# Designing a minibinder against an NHL repeat protein

The starting design was an 81-residue minibinder set against an NHL repeat-containing protein from Rotaria sp. Silwood2. Every structure and binding outcome described here was computed, not measured.

Target sequence: MKYTNISLASATPPITGQVVAGGSLGSNYNQLFAPWGLAVDASGNVYISDHRNSRLMKWAPRSTNGTLVAGIGNGTTGNGSRELSGPMGIFLDQNLTLYIADFYNDRIQKWPPGSTIGMTVADPMPILEAARAAKALPSGSGSSD

Starting binder: DEIEIAIRILINEMPEIKEVIEELEEEDVSEEEIDALLFELKDELSEELSDEFEKIFKNSSVKSIRIDPNGKVYADESEKQ

Computed backbone of the complex, before any changes:
Amino acid sequence: MKYTNISLASATPPITGQVVAGGSLGSNYNQLFAPWGLAVDASGNVYISDHRNSRLMKWAPRSTNGTLVAGIGNGTTGNGSRELSGPMGIFLDQNLTLYIADFYNDRIQKWPPGSTIGMTVADPMPILEAARAAKALPSGSGSSD
Amino acid sequence: DEIEIAIRILINEMPEIKEVIEELEEEDVSEEEIDALLFELKDELSEELSDEFEKIFKNSSVKSIRIDPNGKVYADESEKQ
Repeated sequence: MKYTNISLASATPPITGQVVAGGSLGSNYNQLFAPWGLAVDASGNVYISDHRNSRLMKWAPRSTNGTLVAGIGNGTTGNGSRELSGPMGIFLDQNLTLYIADFYNDRIQKWPPGSTIGMTVADPMPILEAARAAKALPSGSGSSD
Repeated sequence: DEIEIAIRILINEMPEIKEVIEELEEEDVSEEEIDALLFELKDELSEELSDEFEKIFKNSSVKSIRIDPNGKVYADESEKQ
């Protein structure tokens, strides 16, 4: 049976809910900033794409701090193999490998458990480049230098 | 196969979100407001957690997990019997 990736729902918080990750807005390891993606593993660990801190965080059950799973951890962005920029959607497979929409880098990153680097496994840029090329050619002449 | 489908979903979301951001930036909407609007525009799916997840949270009948725009993530409990 596969783990369910859980979509965010905006509801009336908080009445009886238990805070299981984050706690306030910020970049400390007990904080999150505009988080987007969410996944849960069989052990109850919660994985969160901390979009504006450019990192993936993991909260074990009952932990008050997260641990860094992907990205630099202090809000630093970049496009290298250790870096993320504005991660959004995520998927956690049955081997606990994360697939991360590294939004501002226009790539899908694969991050095995325990790894300090990721690898690009998909690139949405062909779709974006085709759309830009269609817009960028209103003058349409094939003349080049 | 399941991974391939998940990657396609992740890829397909990116252009749609970029279009929304570009439109809001053209209207001089602040980054903070853009984040809030993107949060509201995300498709909302309510998924119930497995019985295993409830066991892990000990003495809690957690049914779902949700994110609050103020940097909190909640586990919602089931009704007490």

The binder's first helix lay across a largely hydrophobic target surface including F91, Y99, F103 and I108. Its second helix reached target W36 and R52, while its second strand made backbone hydrogen bonds along target Q18 to G23. Each trial applied side-chain swaps to the baseline, the best design up to that point.

## Trial 1

Introduced into the binder, F to L at position 39 improved the predicted affinity. The phenylalanine in the second helix had only grazed target W36, whereas leucine packed against it, suggesting that the smaller, branched side chain fitted the indole ring better. The swap entered the baseline.

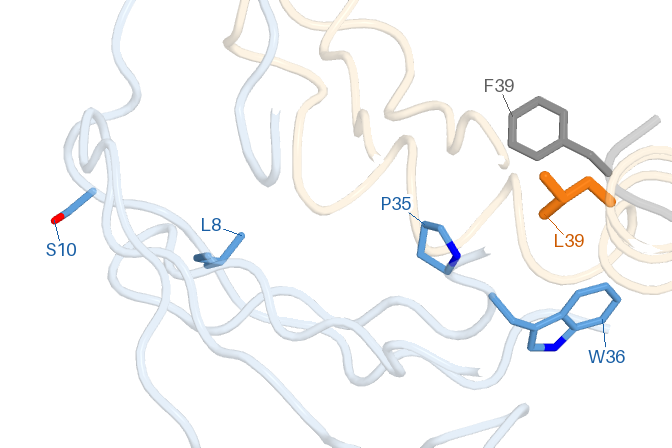
F to L at position 39 near target P35 and W36, with the old side chain gray, the new one orange and target residues blue. The close-ups each come from a single predicted structure, whose polar contacts are dashed; the text goes by what most predictions agree on, which may be fewer bonds.

## Trial 2

Under I to L at position 65, I to A at 67 and E to K at 77, the modelled interface became stronger. In the first strand, position 65 moved from target L38 to V46, and position 67 kept target P35 but released W36. Binder K77 only brushed the target. The binder shifted, and its V73 reached target L38, so less bulk may have let the strands settle. All three swaps were kept.

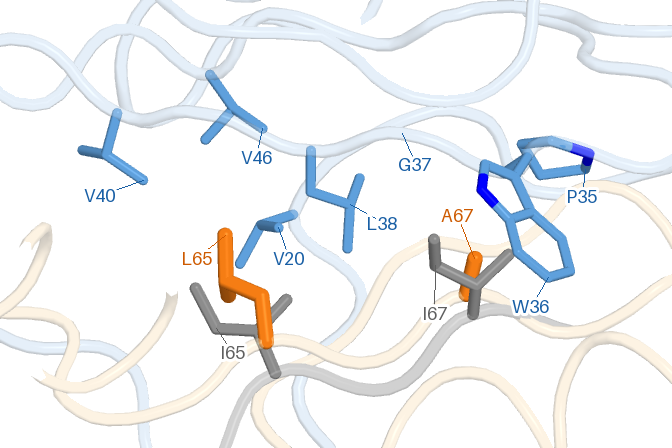
I to A at position 67 and I to L at 65, near target P35, W36, L38 and V46.

## Trial 3

A variant with K to Y at position 42, F to V at 57, A to W at 67 and D to Y at 68 was predicted to bind far worse than the baseline. Binder W67 and Y68 found new contacts, but the binder moved, L39 lost target W36, and position 42 lost its hydrogen bond to that residue's backbone. The large rings may have displaced a better fit. The baseline stood.

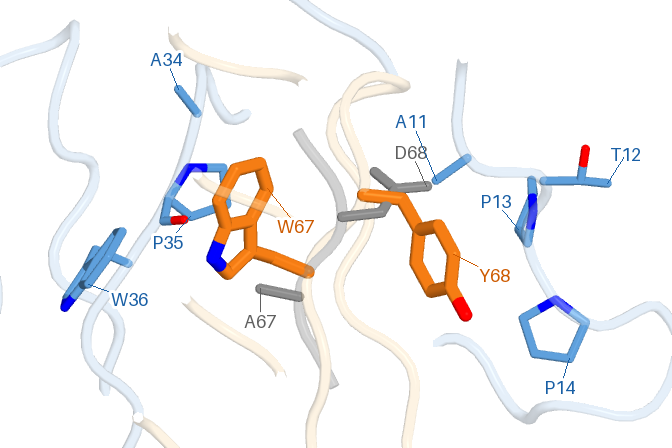
A to W at position 67 and D to Y at 68, near target P13, P14, P35 and W36.

## Trial 4

With P to I at position 15 and E to L at 19, the predicted interaction was reinforced. Isoleucine packed on target I127 and L128 as proline had, and L19 lightly touched the same target helix. Binder E22 and E23 gained salt bridges to target R132 and K135. Proline disrupts helical hydrogen bonding, so its removal may have steadied the first helix. Both swaps were retained.

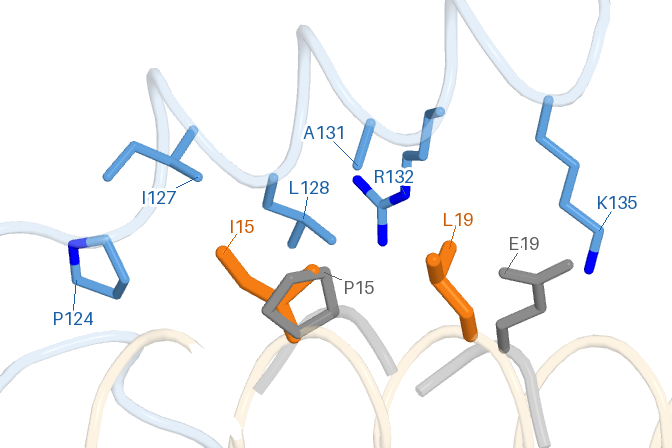
P to I at position 15 and E to L at 19, near target I127, L128, R132 and K135.

## Trial 5

With K to R at position 63 and R to Y at 66 in place, the binder was predicted to underperform the baseline. Position 63 stayed clear of the target. Tyrosine packed on target P14, but the binder shifted, its V62 and V73 losing target V40 and V20 respectively. That rearrangement may have outweighed the gain, and neither swap was kept.

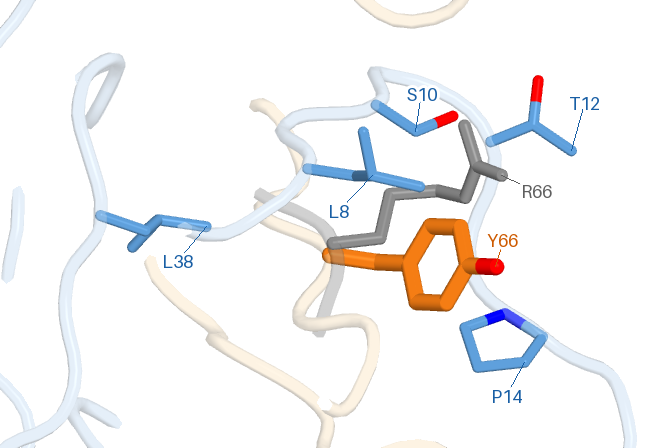
R to Y at position 66, near target P14 and L38.

## Trial 6

Introducing I to V at position 11, I to L at 17 and E to D at 79 left the predicted affinity about the same. Binder V11 still met target I108 and P124, and L17 still met target W36, M88 and F103, while position 79 made no contact. Similar hydrophobic groups evidently served in the first helix. The baseline was unchanged.

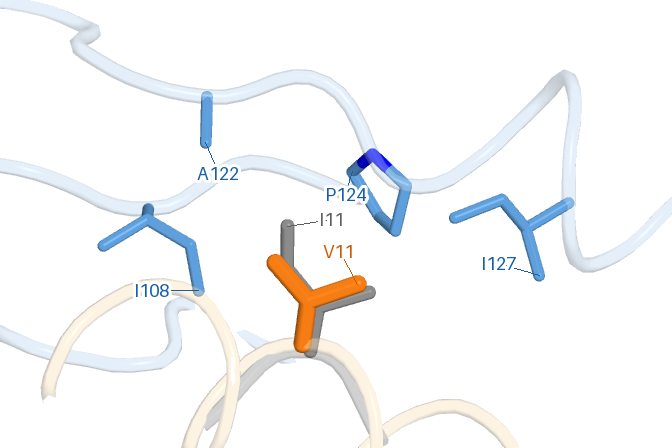
I to V at position 11, near target I108 and P124.

## Trial 7

Under F to Q at position 57, L to K at 65, P to I at 69 and K to D at 77, the modelled interface was neither clearly stronger nor weaker. Position 57 left target F91, but binder E2 and I56 took up that ring, perhaps compensating. Binder K65 packed on target V40 and V46, presumably through its hydrocarbon stem. Positions 69 and 77 remained marginal. None was adopted.

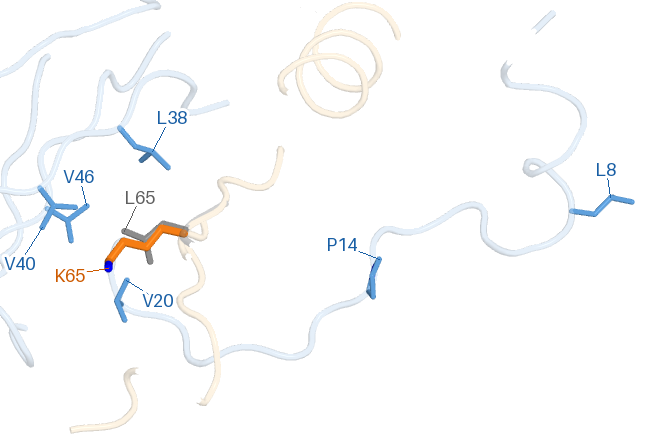
L to K at position 65, near target V40 and V46.

## Trial 8

The variant carrying I to M at position 7, F to Y at 57 and Q to R at 81 was judged roughly equivalent in predicted binding. The longer methionine additionally reached target V121 and A122, and tyrosine hydrogen-bonded to the backbone of target L92. Position 81 touched nothing. The extra contacts brought no evident benefit, so the baseline stayed.

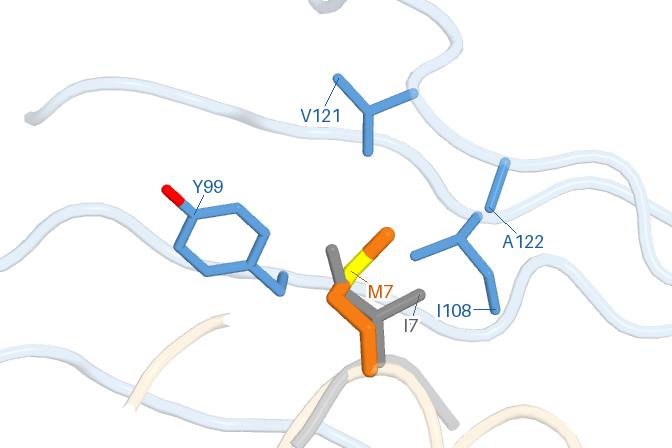
I to M at position 7, near target Y99, I108, V121 and A122.

## Trial 9

Through I to A at position 17, K to T at 58 and A to I at 75, the computed interaction was strengthened. Isoleucine, well suited to strands, kept the backbone pairing at position 75 and extended its packing to target I15, T16, Q18 and V20. Binder A17 released target W36, and L38 now hydrogen-bonded to that residue's backbone and packed on target M88. Binder T58 made no contact. Either hydrophobic swap could explain the gain, and all three were carried forward.

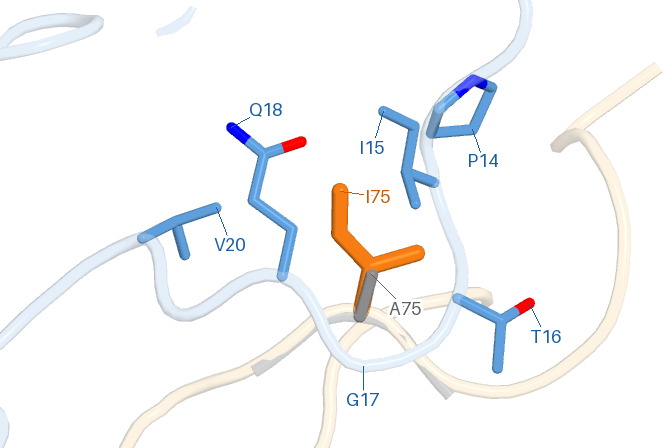
A to I at position 75, near target P14, I15, T16, Q18 and V20.

## Trial 10

With L to W at position 10, D to Y at 35, I to L at 75 and E to F at 79, the binder fell far below the baseline in predicted binding. Despite a new hydrogen bond, W10 lost leucine's packing on target Y99 and I108. Binder Y35 could not form aspartate's salt bridge to target R52, and L75 lost its side-chain packing. Position 79 stayed out of contact. Any of these losses could have contributed, and the swaps were discarded.

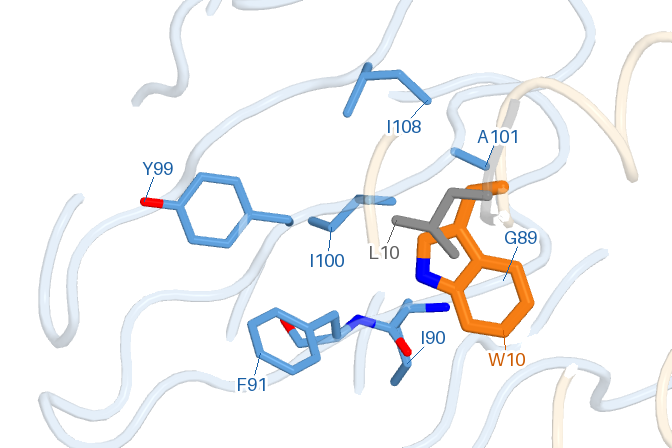
L to W at position 10, near target G89, I90, Y99 and I108.

## Trial 11

Introduced together, A to E at position 36, F to R at 57, V to E at 62 and K to L at 80 raised the predicted affinity. Binder E62 gave up target L38 but hydrogen-bonded to the backbone of target V40, while nearby N59 bonded to that of target D41. These polar anchors plausibly helped, since R57 only skimmed target F91 and positions 36 and 80 made no contact. This became the baseline.

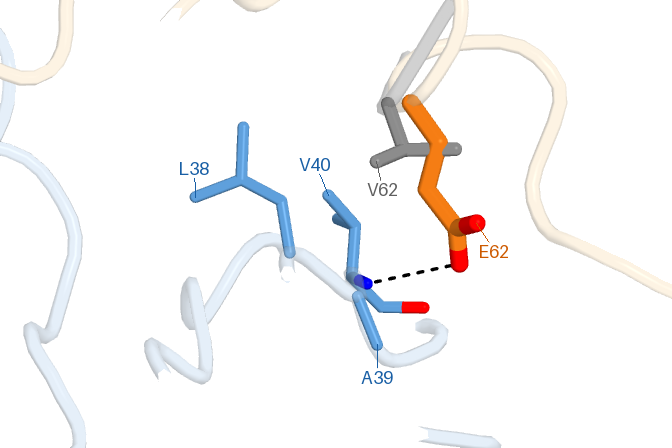
V to E at position 62, near target L38, A39 and V40.

## Trial 12

Under L to Q at position 41, the modelled interface became weaker. Neither residue held the target, so the effect was apparently indirect. Binder A17, D35 and L38 lost contacts with target M88, R52 and W36 respectively. Leucine may have supported the second helix through packing within the binder, and it was retained.

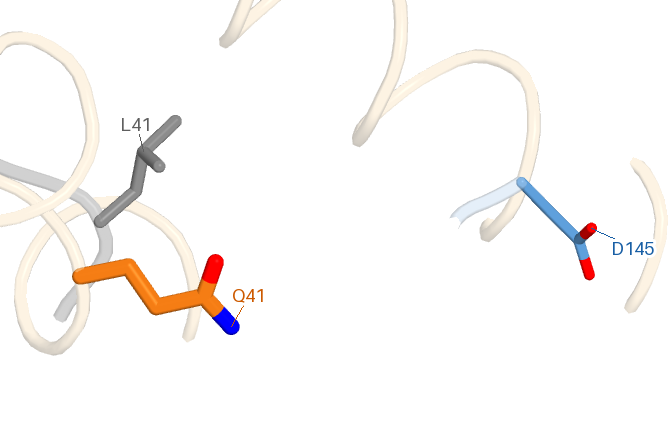
L to Q at position 41, with target D145.

## Trial 13

The variant with I to V at position 11, D to A at 35 and E to Q at 44 was predicted to bind far worse. Binder A35 lost the target entirely, including the salt bridge to R52. Since V11 had been tolerated in trial 6 and position 44 made no contact, the missing carboxylate was the likeliest cause. The baseline held.

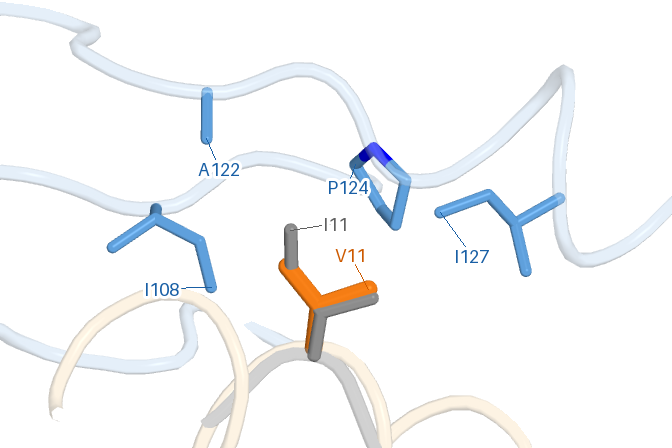
I to V at position 11, near target I108 and P124.

## Trial 14

Owing to E to D at position 31, S to G at 61 and E to V at 62, the predicted interaction was undermined. Binder D31 still touched target R52, but G61 lost most of its contact with target V40, and V62 lost the hydrogen bond there. A looser hold on V40 seemed the likely cost. The swaps were dropped.

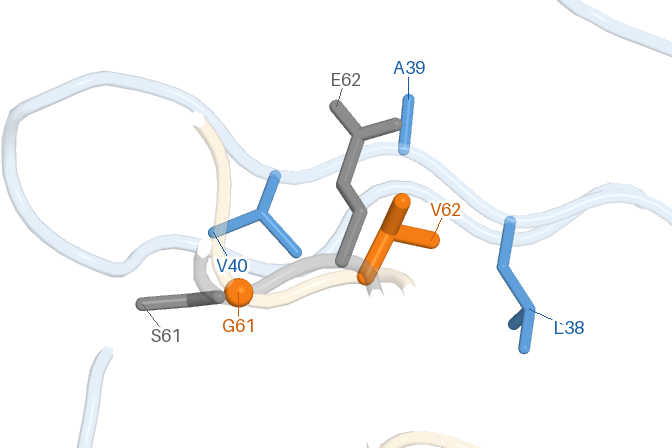
E to V at position 62 and S to G at 61, near target L38, A39 and V40.

## Trial 15

With I to K at position 21, E to P at 31 and D to E at 35, the binder trailed the baseline in predicted binding. Binder K21 still packed on target F103, but P31 left target R52. The longer E35 hydrogen-bonded to target H51 and Y104 and lost the salt bridge to R52, suggesting that reach mattered as well as charge. Nothing was carried forward.

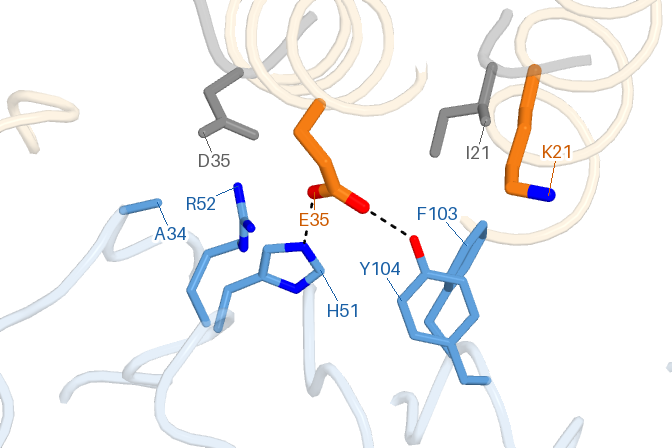
D to E at position 35 and I to K at 21, near target H51, R52, F103 and Y104.

## Trial 16

Introducing E to K at position 23 and L to G at 39 sharply compromised the predicted affinity. Glycine, which lacks a side chain and tends to destabilize helices, abandoned target W36. That was probably the main loss, although binder K23 also put a positive charge near target K135. Both swaps were rejected.

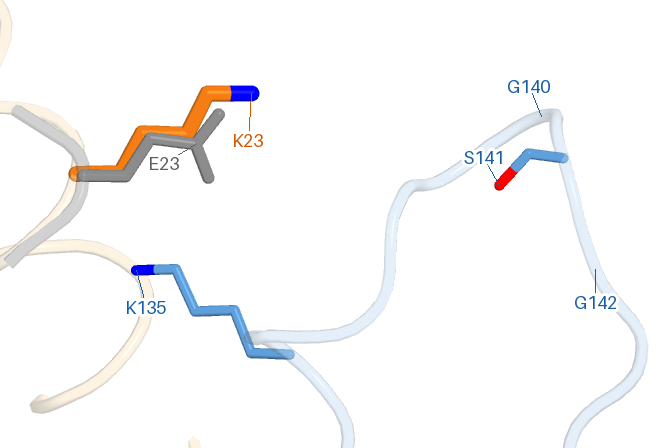
E to K at position 23, near target K135.

## Trial 17

Under E to D at position 31 and P to V at 69, the modelled interface stayed about as strong. The shorter acid still met target R52, supporting the view that positions 61 and 62 had caused the decline in trial 14. Binder V69 lost a backbone hydrogen bond to target A34 without evident cost. The baseline remained.

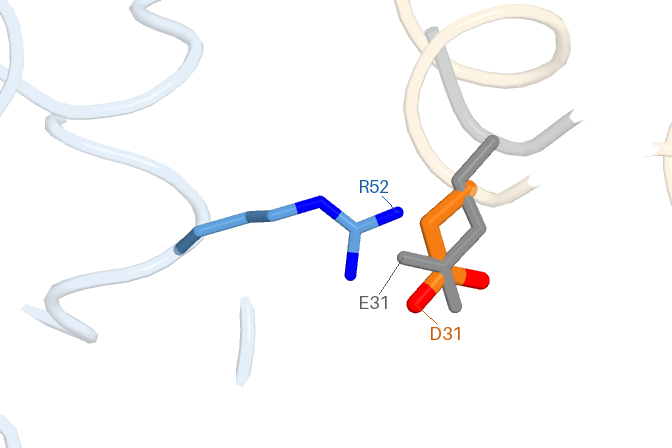
E to D at position 31, near target R52.

## Trial 18

A variant with I to T at position 3, P to V at 69 and K to Q at 72 was judged comparable in predicted binding. Binder T3 kept target Y99, Q72 kept target V19 and G23, and V69 behaved as before. These contacts apparently needed neither isoleucine's bulk nor lysine's charge. The baseline was kept.

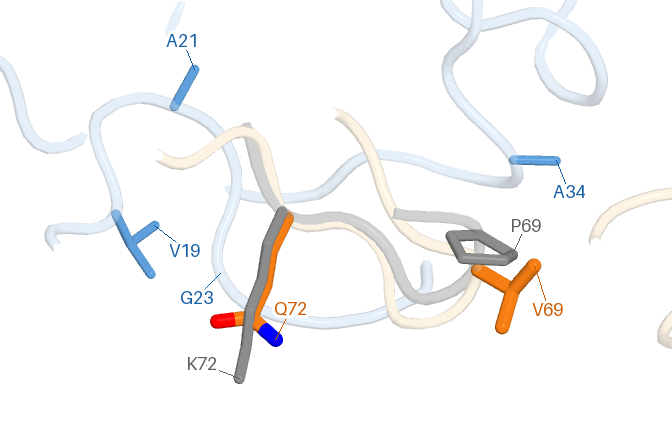
K to Q at position 72 and P to V at 69, near target V19, G23 and A34.

## What the target asks of a binder

The best design came from trial 11 and combined the swaps of trials 1, 2, 4, 9 and 11. It was predicted to bind far better than the start, through a confidently modelled interface.

Final binder: DEIEIAIRILINEMIEAKLVIEELEEEDVSEEEIDELLLELKDELSEELSDEFEKIRTNSSEKSLRADPNGKVYIDKSELQ

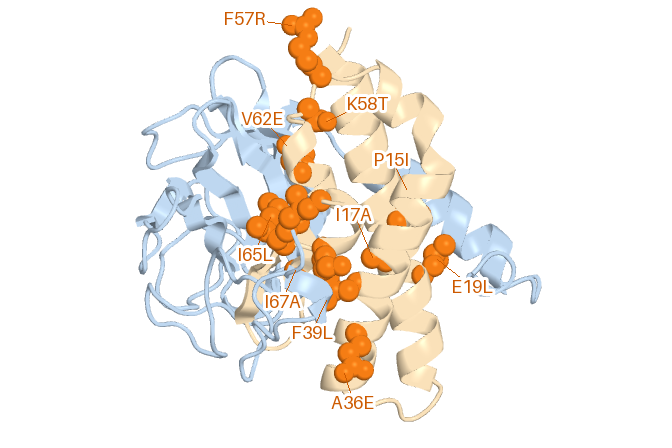
The final complex, with the target pale blue, the binder pale orange and side chains that differ from the start as orange spheres.

The predictions favored hydrophobic side chains at binder positions 7, 10, 11, 14 and 15, covering the target from Y99 and I108 to L128, with alanine sufficient at 17. In the second helix, they favored leucine at 39 against target W36 and leucine at 41 away from the interface. These two were the only positions tested alone, so the other preferences were inferred from combined swaps.

The favored polar anchors were aspartate at binder position 35, paired with target R52, and glutamate at 62, bonded to the backbone of target V40. Binder positions 71 to 75 paired with the target backbone, with valine at 73 and isoleucine at 75 covering target V20.

The predictions argued against replacing binder D35, placing glycine at 39 or 61, making 41 polar, or adding large aromatic rings at 10 and 66 to 68, even where those rings made new contacts.